# Reading a minibinder's interface with an Aeromonas DUF3077 protein

The target is a DUF3077 domain-containing protein from Aeromonas, possibly just one domain of it: MPKNMDQIAELAQESSSPSFMMPVVSALCAHITYVDPSALQNGAIGTISCERAMATLLRDLKMTCDELGIDFLRMVETAKHGDATAPSPSSLH

The starting design is a 94-residue minibinder: MSEAERRFIALARDDLGFPEEDIRALESIDIAKQPGGAYALFLVQMVEKTRRELAEAEAAGADEERIERLRRKIRNLKRLVRRQARKVLADAEQ

Folding the sequences together gives this model.
């Protein structure tokens, strides 16, 4: 059903929520503040769509991959398989 | 110092009881640029919003379950603000 940043932040505090949600919300707040400093200053972060905030971060992550010569689509495939460590070269081909 | 930072520092001093040394440290840094700082400032805004909701609910005579839920939410948010404030201070000292 959610949602805006204030709703996700509330959800992240629930004991039933995955522990990684709080650091993800923190990273989203940092990125929102970088992209639009006035959102924090005006107390507007809580009203921002989480989907939009995530898409904005993803866009900038993709652009960073382009600058570094990192294959963004391969990185997405790696993440879909739940492997947060550097996979073997054979697993990336 | 931004209004968001002013409100955060006020909560830390008046509600969370941070010692004056820590308050001076928070006043000397750009909180929003610290790791987790923007999140800490956002959490304070959530505390303030929930306090307004509680005040409205109390004035409207809302049932006890809703009042207690709002009070618990405020306690949990303040606990998280305290944790994030300590993290900001610790990171700034490096």
């Amino acid at each position: 059903m959610p949602k805006n940043m204030d709703q996700i932040a509330e959800l992240a505090q629930e004991s039933s929520s995955p522990s990684f949600m709080m650091p993800v919300v923190s990273a989203l707040c940092a990125h929102i503040t970088y992209v639009d400093p006035s959102a924090l200053q005006n107390g507007a972060i809580g009203t921002i769509s989480c989907e939009r905030a995530m898409a904005t971060l993803l866009r900038d992550l993709k652009m960073t991959c382009d600058e570094l010569g990192i294959d963004f689509l391969r990185m997405v495939e790696t993440a879909k398989h739940g492997d947060a460590t550097a996979p073997s070269p054979s697993s990336l081909h | 110092m931004s209004e968001a930072e002013r409100r955060f520092i006020a909560l830390a001093r008046d509600d969370l009881g941070f010692p004056e040394e820590d308050i001076r440290a928070l006043e000397s840094i750009d909180i929003a640029k610290q790791p987790g700082g923007a999140y800490a400032l956002f959490l304070v805004q959530m505390v303030e919003k929930t306090r307004r909701e509680l005040a409205e609910a109390e004035a409207a005579g809302a049932d006890e379950e809703r009042i207690e839920r709002l009070r618990r939410k405020i306690r949990n948010l303040k606990r998280l603000v305290r944790r994030q404030a300590r993290k900001v201070l610790a990171d700034a000292e490096q």

The site is mostly helical. On the target, Met5 and Ala9 lie beside the acidic Asp6 and Glu10 and the polar Gln13. A largely nonpolar stretch runs from Met22 to Thr33, followed by Leu40, Gln41, Gly43, Ile45 and Gly46. The binder meets this surface with its third and fourth helices.

All structures and binding effects here come from computation, and none from experiment. Each candidate is compared with the reference, the best design so far, and mutations always name binder residues.

## Leu80Trp

Leu80, on the fourth helix, rests against the target's Gln13 and Met22. With tryptophan in its place, predicted binding is unchanged. The larger ring keeps the same partners, and the binder's Tyr39 now also reaches Met22. There seems to be room for bulk but no reward for it, and the starting design remains the reference.

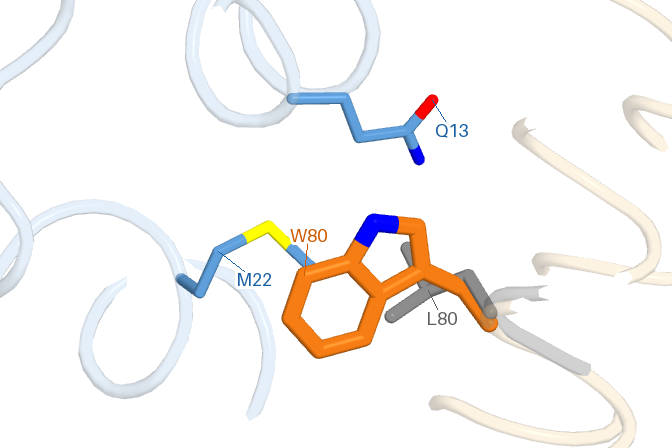
Leu80Trp beside Gln13 and Met22, with the old side chain gray, the new one orange and target residues blue. Only one of the repeated predictions is pictured each time, with dashes for its possible hydrogen bonds; the text counts only contacts that most of the models share.

## Gly36Ala/Phe42Leu/Lys73Glu

Gly36, in a loop, grazes the target's Ser26. Phe42, on the third helix, nestles among target residues Met5, Asp6, Ala9, Cys29, Ile45 and Gly46, while Lys73, on the fourth, forms a salt bridge with Glu10.

This candidate is a poorer predicted binder and is dropped. The model cannot place it reliably. A smaller side chain at 42 or an acid facing Glu10 could be responsible, but the combination cannot separate them.

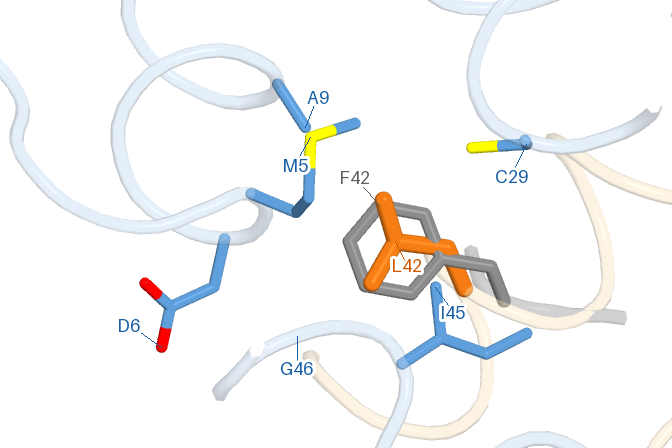
Phe42Leu among target residues Met5, Asp6, Ala9, Cys29, Ile45 and Gly46.

## Ala38Thr

Ala38, on the third helix, touches the target's Cys29 and Thr33. Threonine is expected to neither help nor hurt, so alanine stays. The new side chain hydrogen bonds to the target's Ala30 backbone and contacts Thr33 and Leu40, but leaves Cys29. Those gains and losses may cancel.

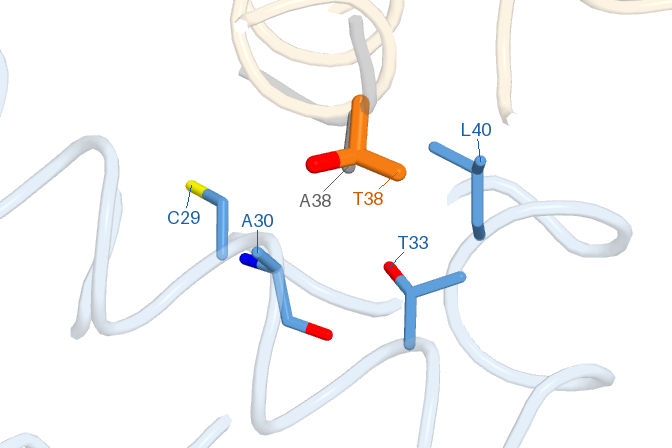
Ala38Thr with target residues Cys29, Ala30, Thr33 and Leu40.

## Ser2Arg

Ser2 sits in the N-terminal loop, with no lasting target contact. Arginine here is predicted to improve binding greatly, and this candidate becomes the reference.

Arg2 lies against the target's Gln41, which also gains hydrogen bonds from the binder's Ala4 backbone and Glu5. The long side chain probably helps settle the start of the first helix around Gln41, whose amide can both donate and accept hydrogen bonds.

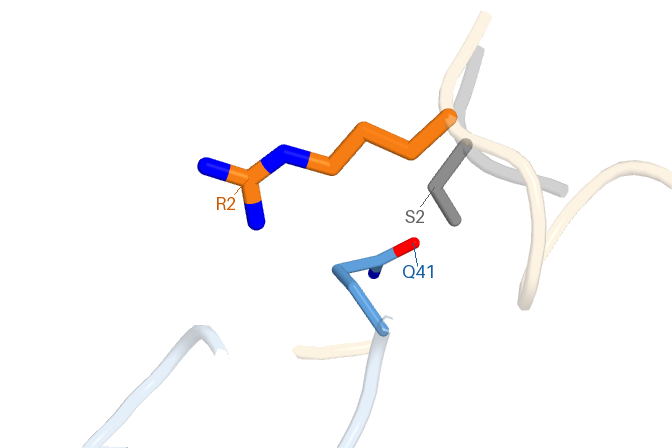
Ser2Arg next to the target's Gln41.

## Arg83Leu

Arg83, on the fourth helix, only brushes the target's Met22. Leucine leaves predicted binding where it was and is not kept. It finds no regular partner, suggesting that this position is too peripheral for a hydrophobic side chain to help.

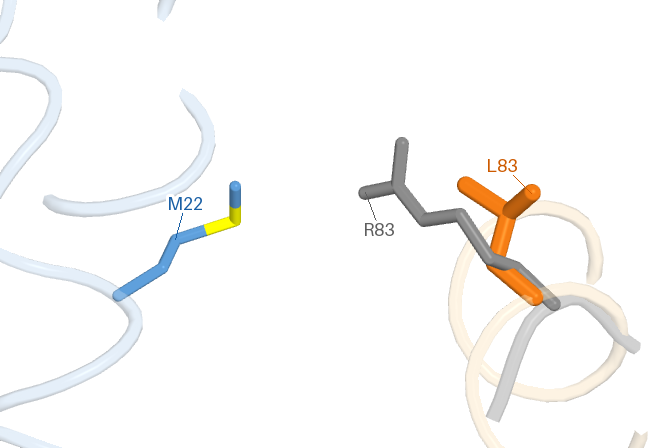
Arg83Leu near the target's Met22.

## Leu41Val

The binder's Leu41, on the third helix, leans on the target's Leu40. Shortening it to valine makes no appreciable difference to predicted binding, and the reference stands. Valine still reaches Leu40, so a smaller hydrophobic group apparently suffices.

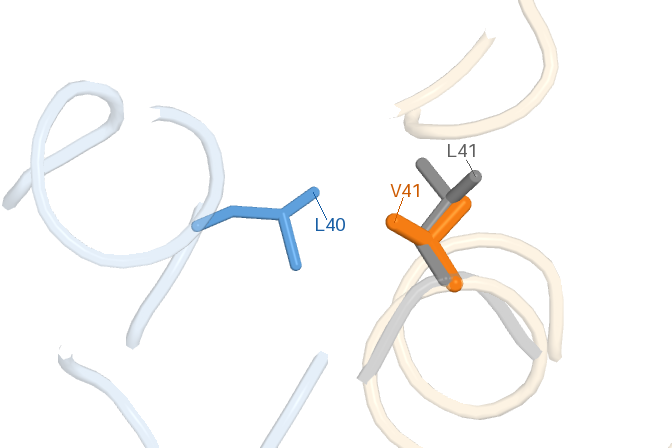
Leu41Val against the target's Leu40.

## Phe42Leu

This time Phe42, which spans the target's Met5, Asp6, Ala9, Cys29, Ile45 and Gly46, is mutated alone. Predicted binding is sharply reduced, so phenylalanine stays.

Leucine retains only Met5, Cys29 and Ile45. The binder's Gln45 shifts its hydrogen bond from the target's Leu40 backbone to that of Ile45, and Arg2 picks up Leu40, but Ala4 and Glu5 lose their bonds to Gln41. The broad ring seems to fill this hollow and hold neighboring contacts in register.

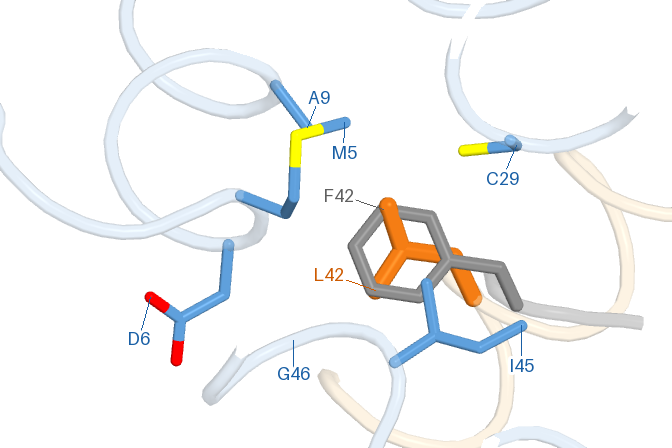
Phe42Leu surrounded by target residues Met5, Asp6, Ala9, Cys29, Ile45 and Gly46.

## Lys73Tyr

Lys73 lies along the target's Glu10 and pairs with its charge. With tyrosine, the design is far less likely to bind, by the model, and is discarded. No dependable pose emerges. A bulky neutral ring cannot replace the salt bridge, so this acidic edge probably prefers a flexible, positive partner.

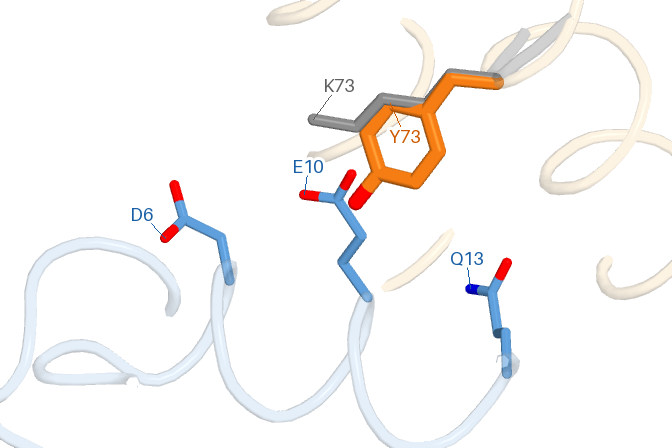
Lys73Tyr overlaid on the reference pose, with target residues Asp6, Glu10 and Gln13.

## Ala4Leu/Tyr39Phe/Leu43Lys

Ala4 hydrogen bonds through its backbone to the target's Gln41. On the third helix, Tyr39 covers target residues Val25, Ser26 and Cys29, and Leu43 skims Gln13.

Together, the mutations are expected to hurt binding badly and are not carried forward. The binder's placement becomes uncertain. Added bulk at 4, the missing hydroxyl at 39 or a charge replacing a hydrophobic side chain at 43 might each contribute.

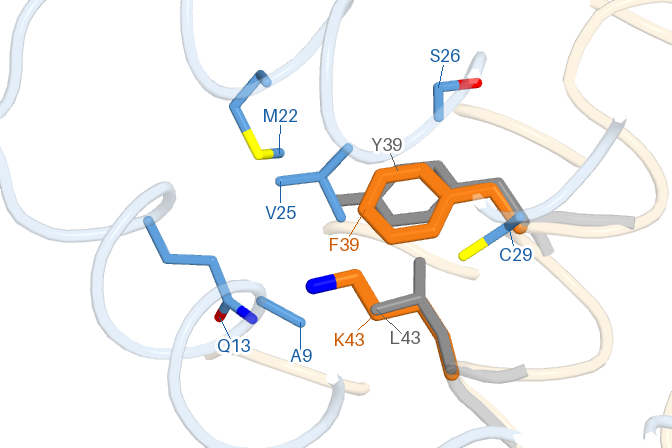
Tyr39Phe and Leu43Lys with target residues Ala9, Gln13, Met22, Val25, Ser26 and Cys29.

## Phe42Met

Flexible methionine replaces the Phe42 ring in the hollow around the target's Met5, Ala9 and Cys29. The result is a much poorer predicted binder, and the reference holds.

Met42 reaches Met5, Cys29, Ile45 and Gly46 but, like leucine, misses Asp6 and Ala9. Small new contacts appear around the target's Leu40 and Gly43, while the binder's Leu41 leaves Leu40 and the hydrogen bonds to Gln41 vanish. Hydrophobicity alone appears insufficient without the ring's shape.

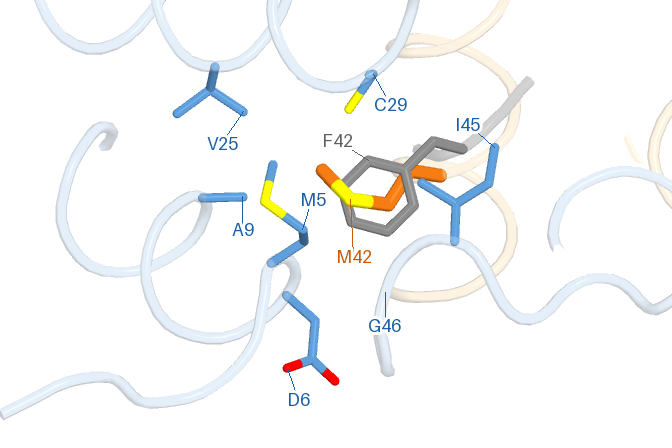
Phe42Met with target residues Met5, Asp6, Ala9, Val25, Cys29, Ile45 and Gly46.

## Met46Arg

In the reference, Met46 on the third helix contacts the target's Asp6 and Ala9. Arginine improves predicted binding, giving a new reference.

Arg46 keeps Ala9, forms a salt bridge with Asp6, touches Glu10 and hydrogen bonds to Gln13. The binder's Phe42 slips off Asp6, and Lys73 lies less closely along Glu10. Arginine likely suits this spot because its carbon stem can cover alanine while its charged tip answers the acids.

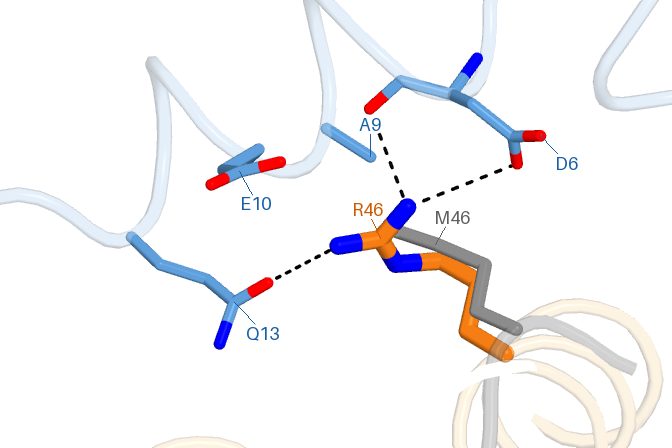
Met46Arg facing target residues Asp6, Ala9, Glu10 and Gln13.

## Arg2Glu/Glu5Ala/Arg83Glu

Arg2 and Glu5 both engage the target's Gln41, while Arg83 has only a glancing contact with Met22. The combination is predicted to impair binding and is set aside.

None of the new residues holds on to the target, and Ala4 loses its hydrogen bond, although the binder's Met1 finds Leu40. Release of Gln41 is a plausible cause, but no single mutation can be blamed.

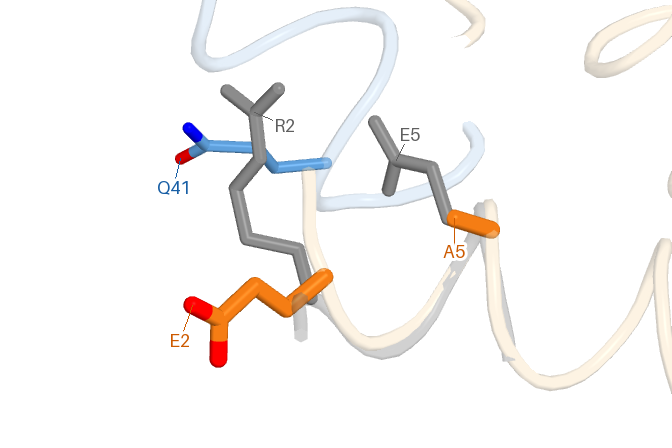
Arg2Glu and Glu5Ala near the target's Gln41.

## Ala4Met/Glu5Ser/Leu41Ile

Ala4 and Glu5 hydrogen bond to the target's Gln41, and the binder's Leu41 meets Leu40. Predicted binding is reduced with these replacements, so none is kept.

Ile41 still touches Leu40, now joined by the binder's Met1. However, Met4 only grazes Leu40 and Gln41, Ser5 has no stable partner, and Arg2 leaves Gln41. Since valine is tolerated at 41, suspicion falls more on the N-terminal pair.

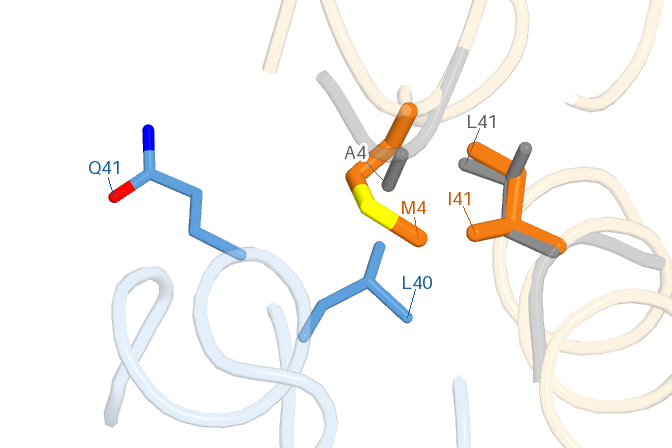
Ala4Met and Leu41Ile beside target residues Leu40 and Gln41.

## Tyr39His

Tyr39 lies across the target's Val25, Ser26 and Cys29. Histidine makes the design less likely to bind, by the model, so tyrosine remains.

His39 has the same neighbors, but the binder's Arg46 loses its salt bridge with Asp6. A smaller, more polar ring may seat the helix less well, though the local contacts do not explain the result.

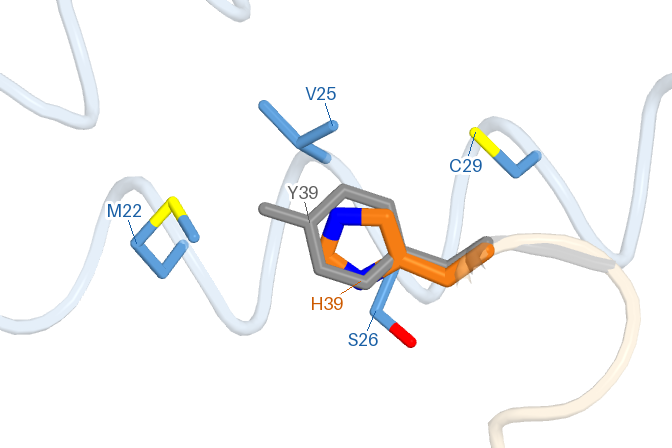
Tyr39His with target residues Met22, Val25, Ser26 and Cys29.

## Arg2Glu/Arg46His/Lys49Glu

Arg2 rests on the target's Gln41. Arg46 and Lys49, both on the third helix, form salt bridges with Asp6, and Arg46 also reaches Ala9, Glu10 and Gln13.

Predicted binding falls steeply, and the candidate is rejected. The model finds no convincing arrangement for the pair. Removing positive charges and adding an acid near Asp6 probably creates repulsion, although the individual effects are unresolved.

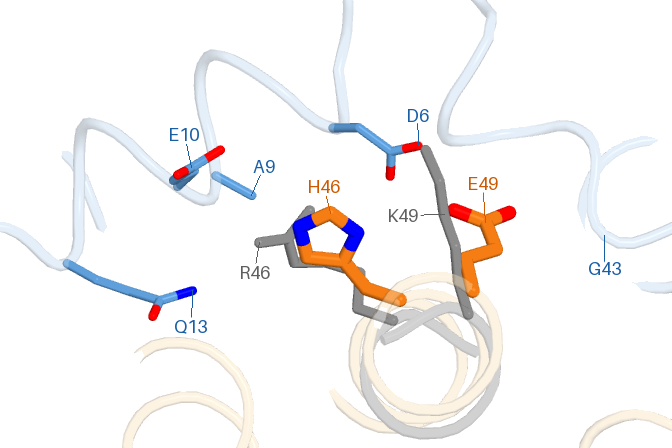
Arg46His and Lys49Glu with target residues Asp6, Ala9, Glu10, Gln13 and Gly43.

## Ala32Thr/Ala38Pro/Leu77Met

Ala32, in a loop, brushes the target's Leu40. Ala38 now touches just Cys29, and Leu77, on the fourth helix, skims Gln13. This candidate is a better predicted binder and takes over as the reference.

Pro38 fits against the target's Cys29, Ala30 and Thr33. Thr32 lightly touches Thr33 and Leu40, Met77 stays marginal, and Arg46 gives up its hydrogen bond to Gln13. Proline is often comfortable near the start of a helix and may add nonpolar contact here, but the gain belongs to the whole set.

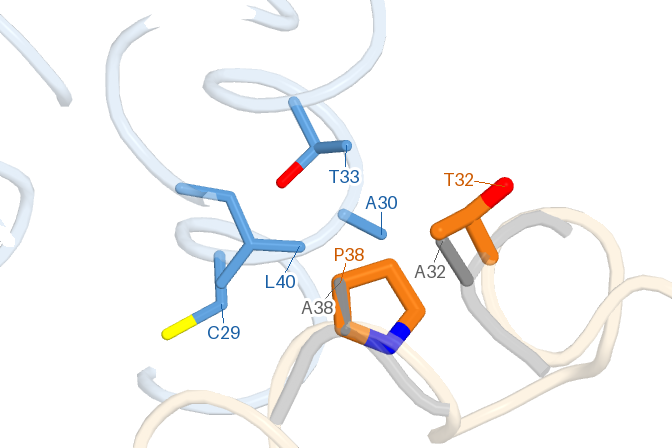
Ala38Pro and Ala32Thr with target residues Cys29, Ala30, Thr33 and Leu40.

## Phe42Lys

Phe42, now contacting the target's Met5, Ala9, Cys29, Ile45 and Gly46, becomes lysine. The mutation is predicted to impair binding severely and is dropped. No trustworthy pose results. Lysine lacks the ring, as leucine and methionine do, and would also put a charge into a mostly nonpolar hollow.

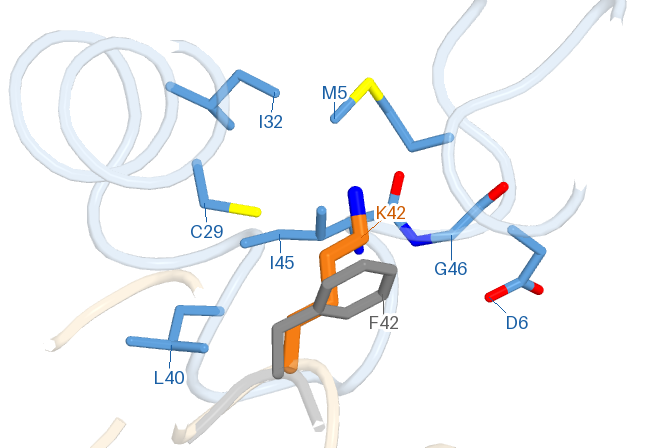
Phe42Lys overlaid on the reference pose, with target residues Met5, Asp6, Cys29, Ile32, Leu40, Ile45 and Gly46.

## Lys87Glu

Lys87, on the fourth helix, has no persistent contact with the target. Reversing its charge leaves predicted binding unchanged, and lysine is retained. Glu87 is equally detached, suggesting that charge matters little this far from the site.

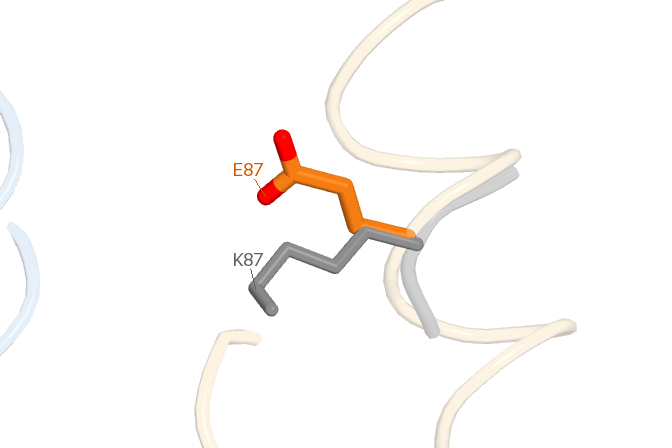
Lys87Glu, with no target residue close enough to be drawn.

## The final design

The best design carries Ser2Arg/Ala32Thr/Ala38Pro/Met46Arg/Leu77Met. It is a far better predicted binder than the start, with a confidently modelled interface.

Its sequence is: MREAERRFIALARDDLGFPEEDIRALESIDITKQPGGPYALFLVQRVEKTRRELAEAEAAGADEERIERLRRKIRNMKRLVRRQARKVLADAEQ

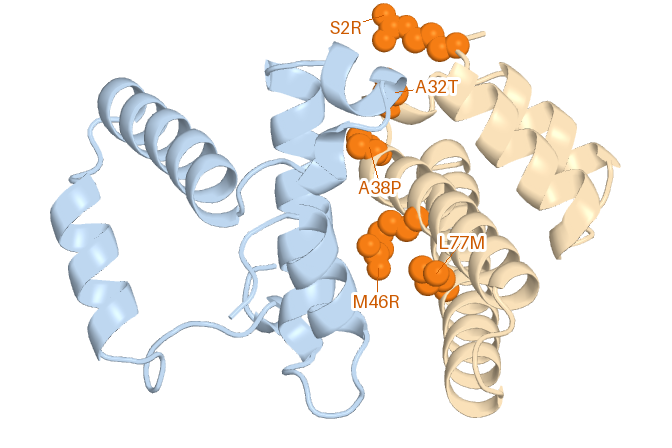
The final complex, with the target pale blue, the binder pale orange and side chains that differ from the start as orange spheres.

## What this target wants

The predictions favor phenylalanine at binder position 42, filling the hollow formed by the target's Met5, Ala9, Cys29, Ile45 and Gly46. Beside it, they favor tyrosine at 39 over Val25, Ser26 and Cys29. Compact proline at 38 fits nearby, though it is never tested alone.

Along the target's acidic edge, the model prefers long, positive side chains: Arg46 and Lys49 for Asp6, and Lys73 for Glu10. At the N-terminus, it favors Arg2, with Glu5 and the Ala4 backbone hydrogen bonding to the target's Gln41. The binder's Gln45 adds a hydrogen bond to the Leu40 backbone. Positions 41 and 80 accept the other hydrophobic residues tried singly, while 83 and 87 seem to matter little.

The predictions argue against replacing the ring at 42 with an aliphatic or charged side chain, putting histidine at 39, removing positive charge opposite Asp6 and Glu10, or loosening the hold on Gln41.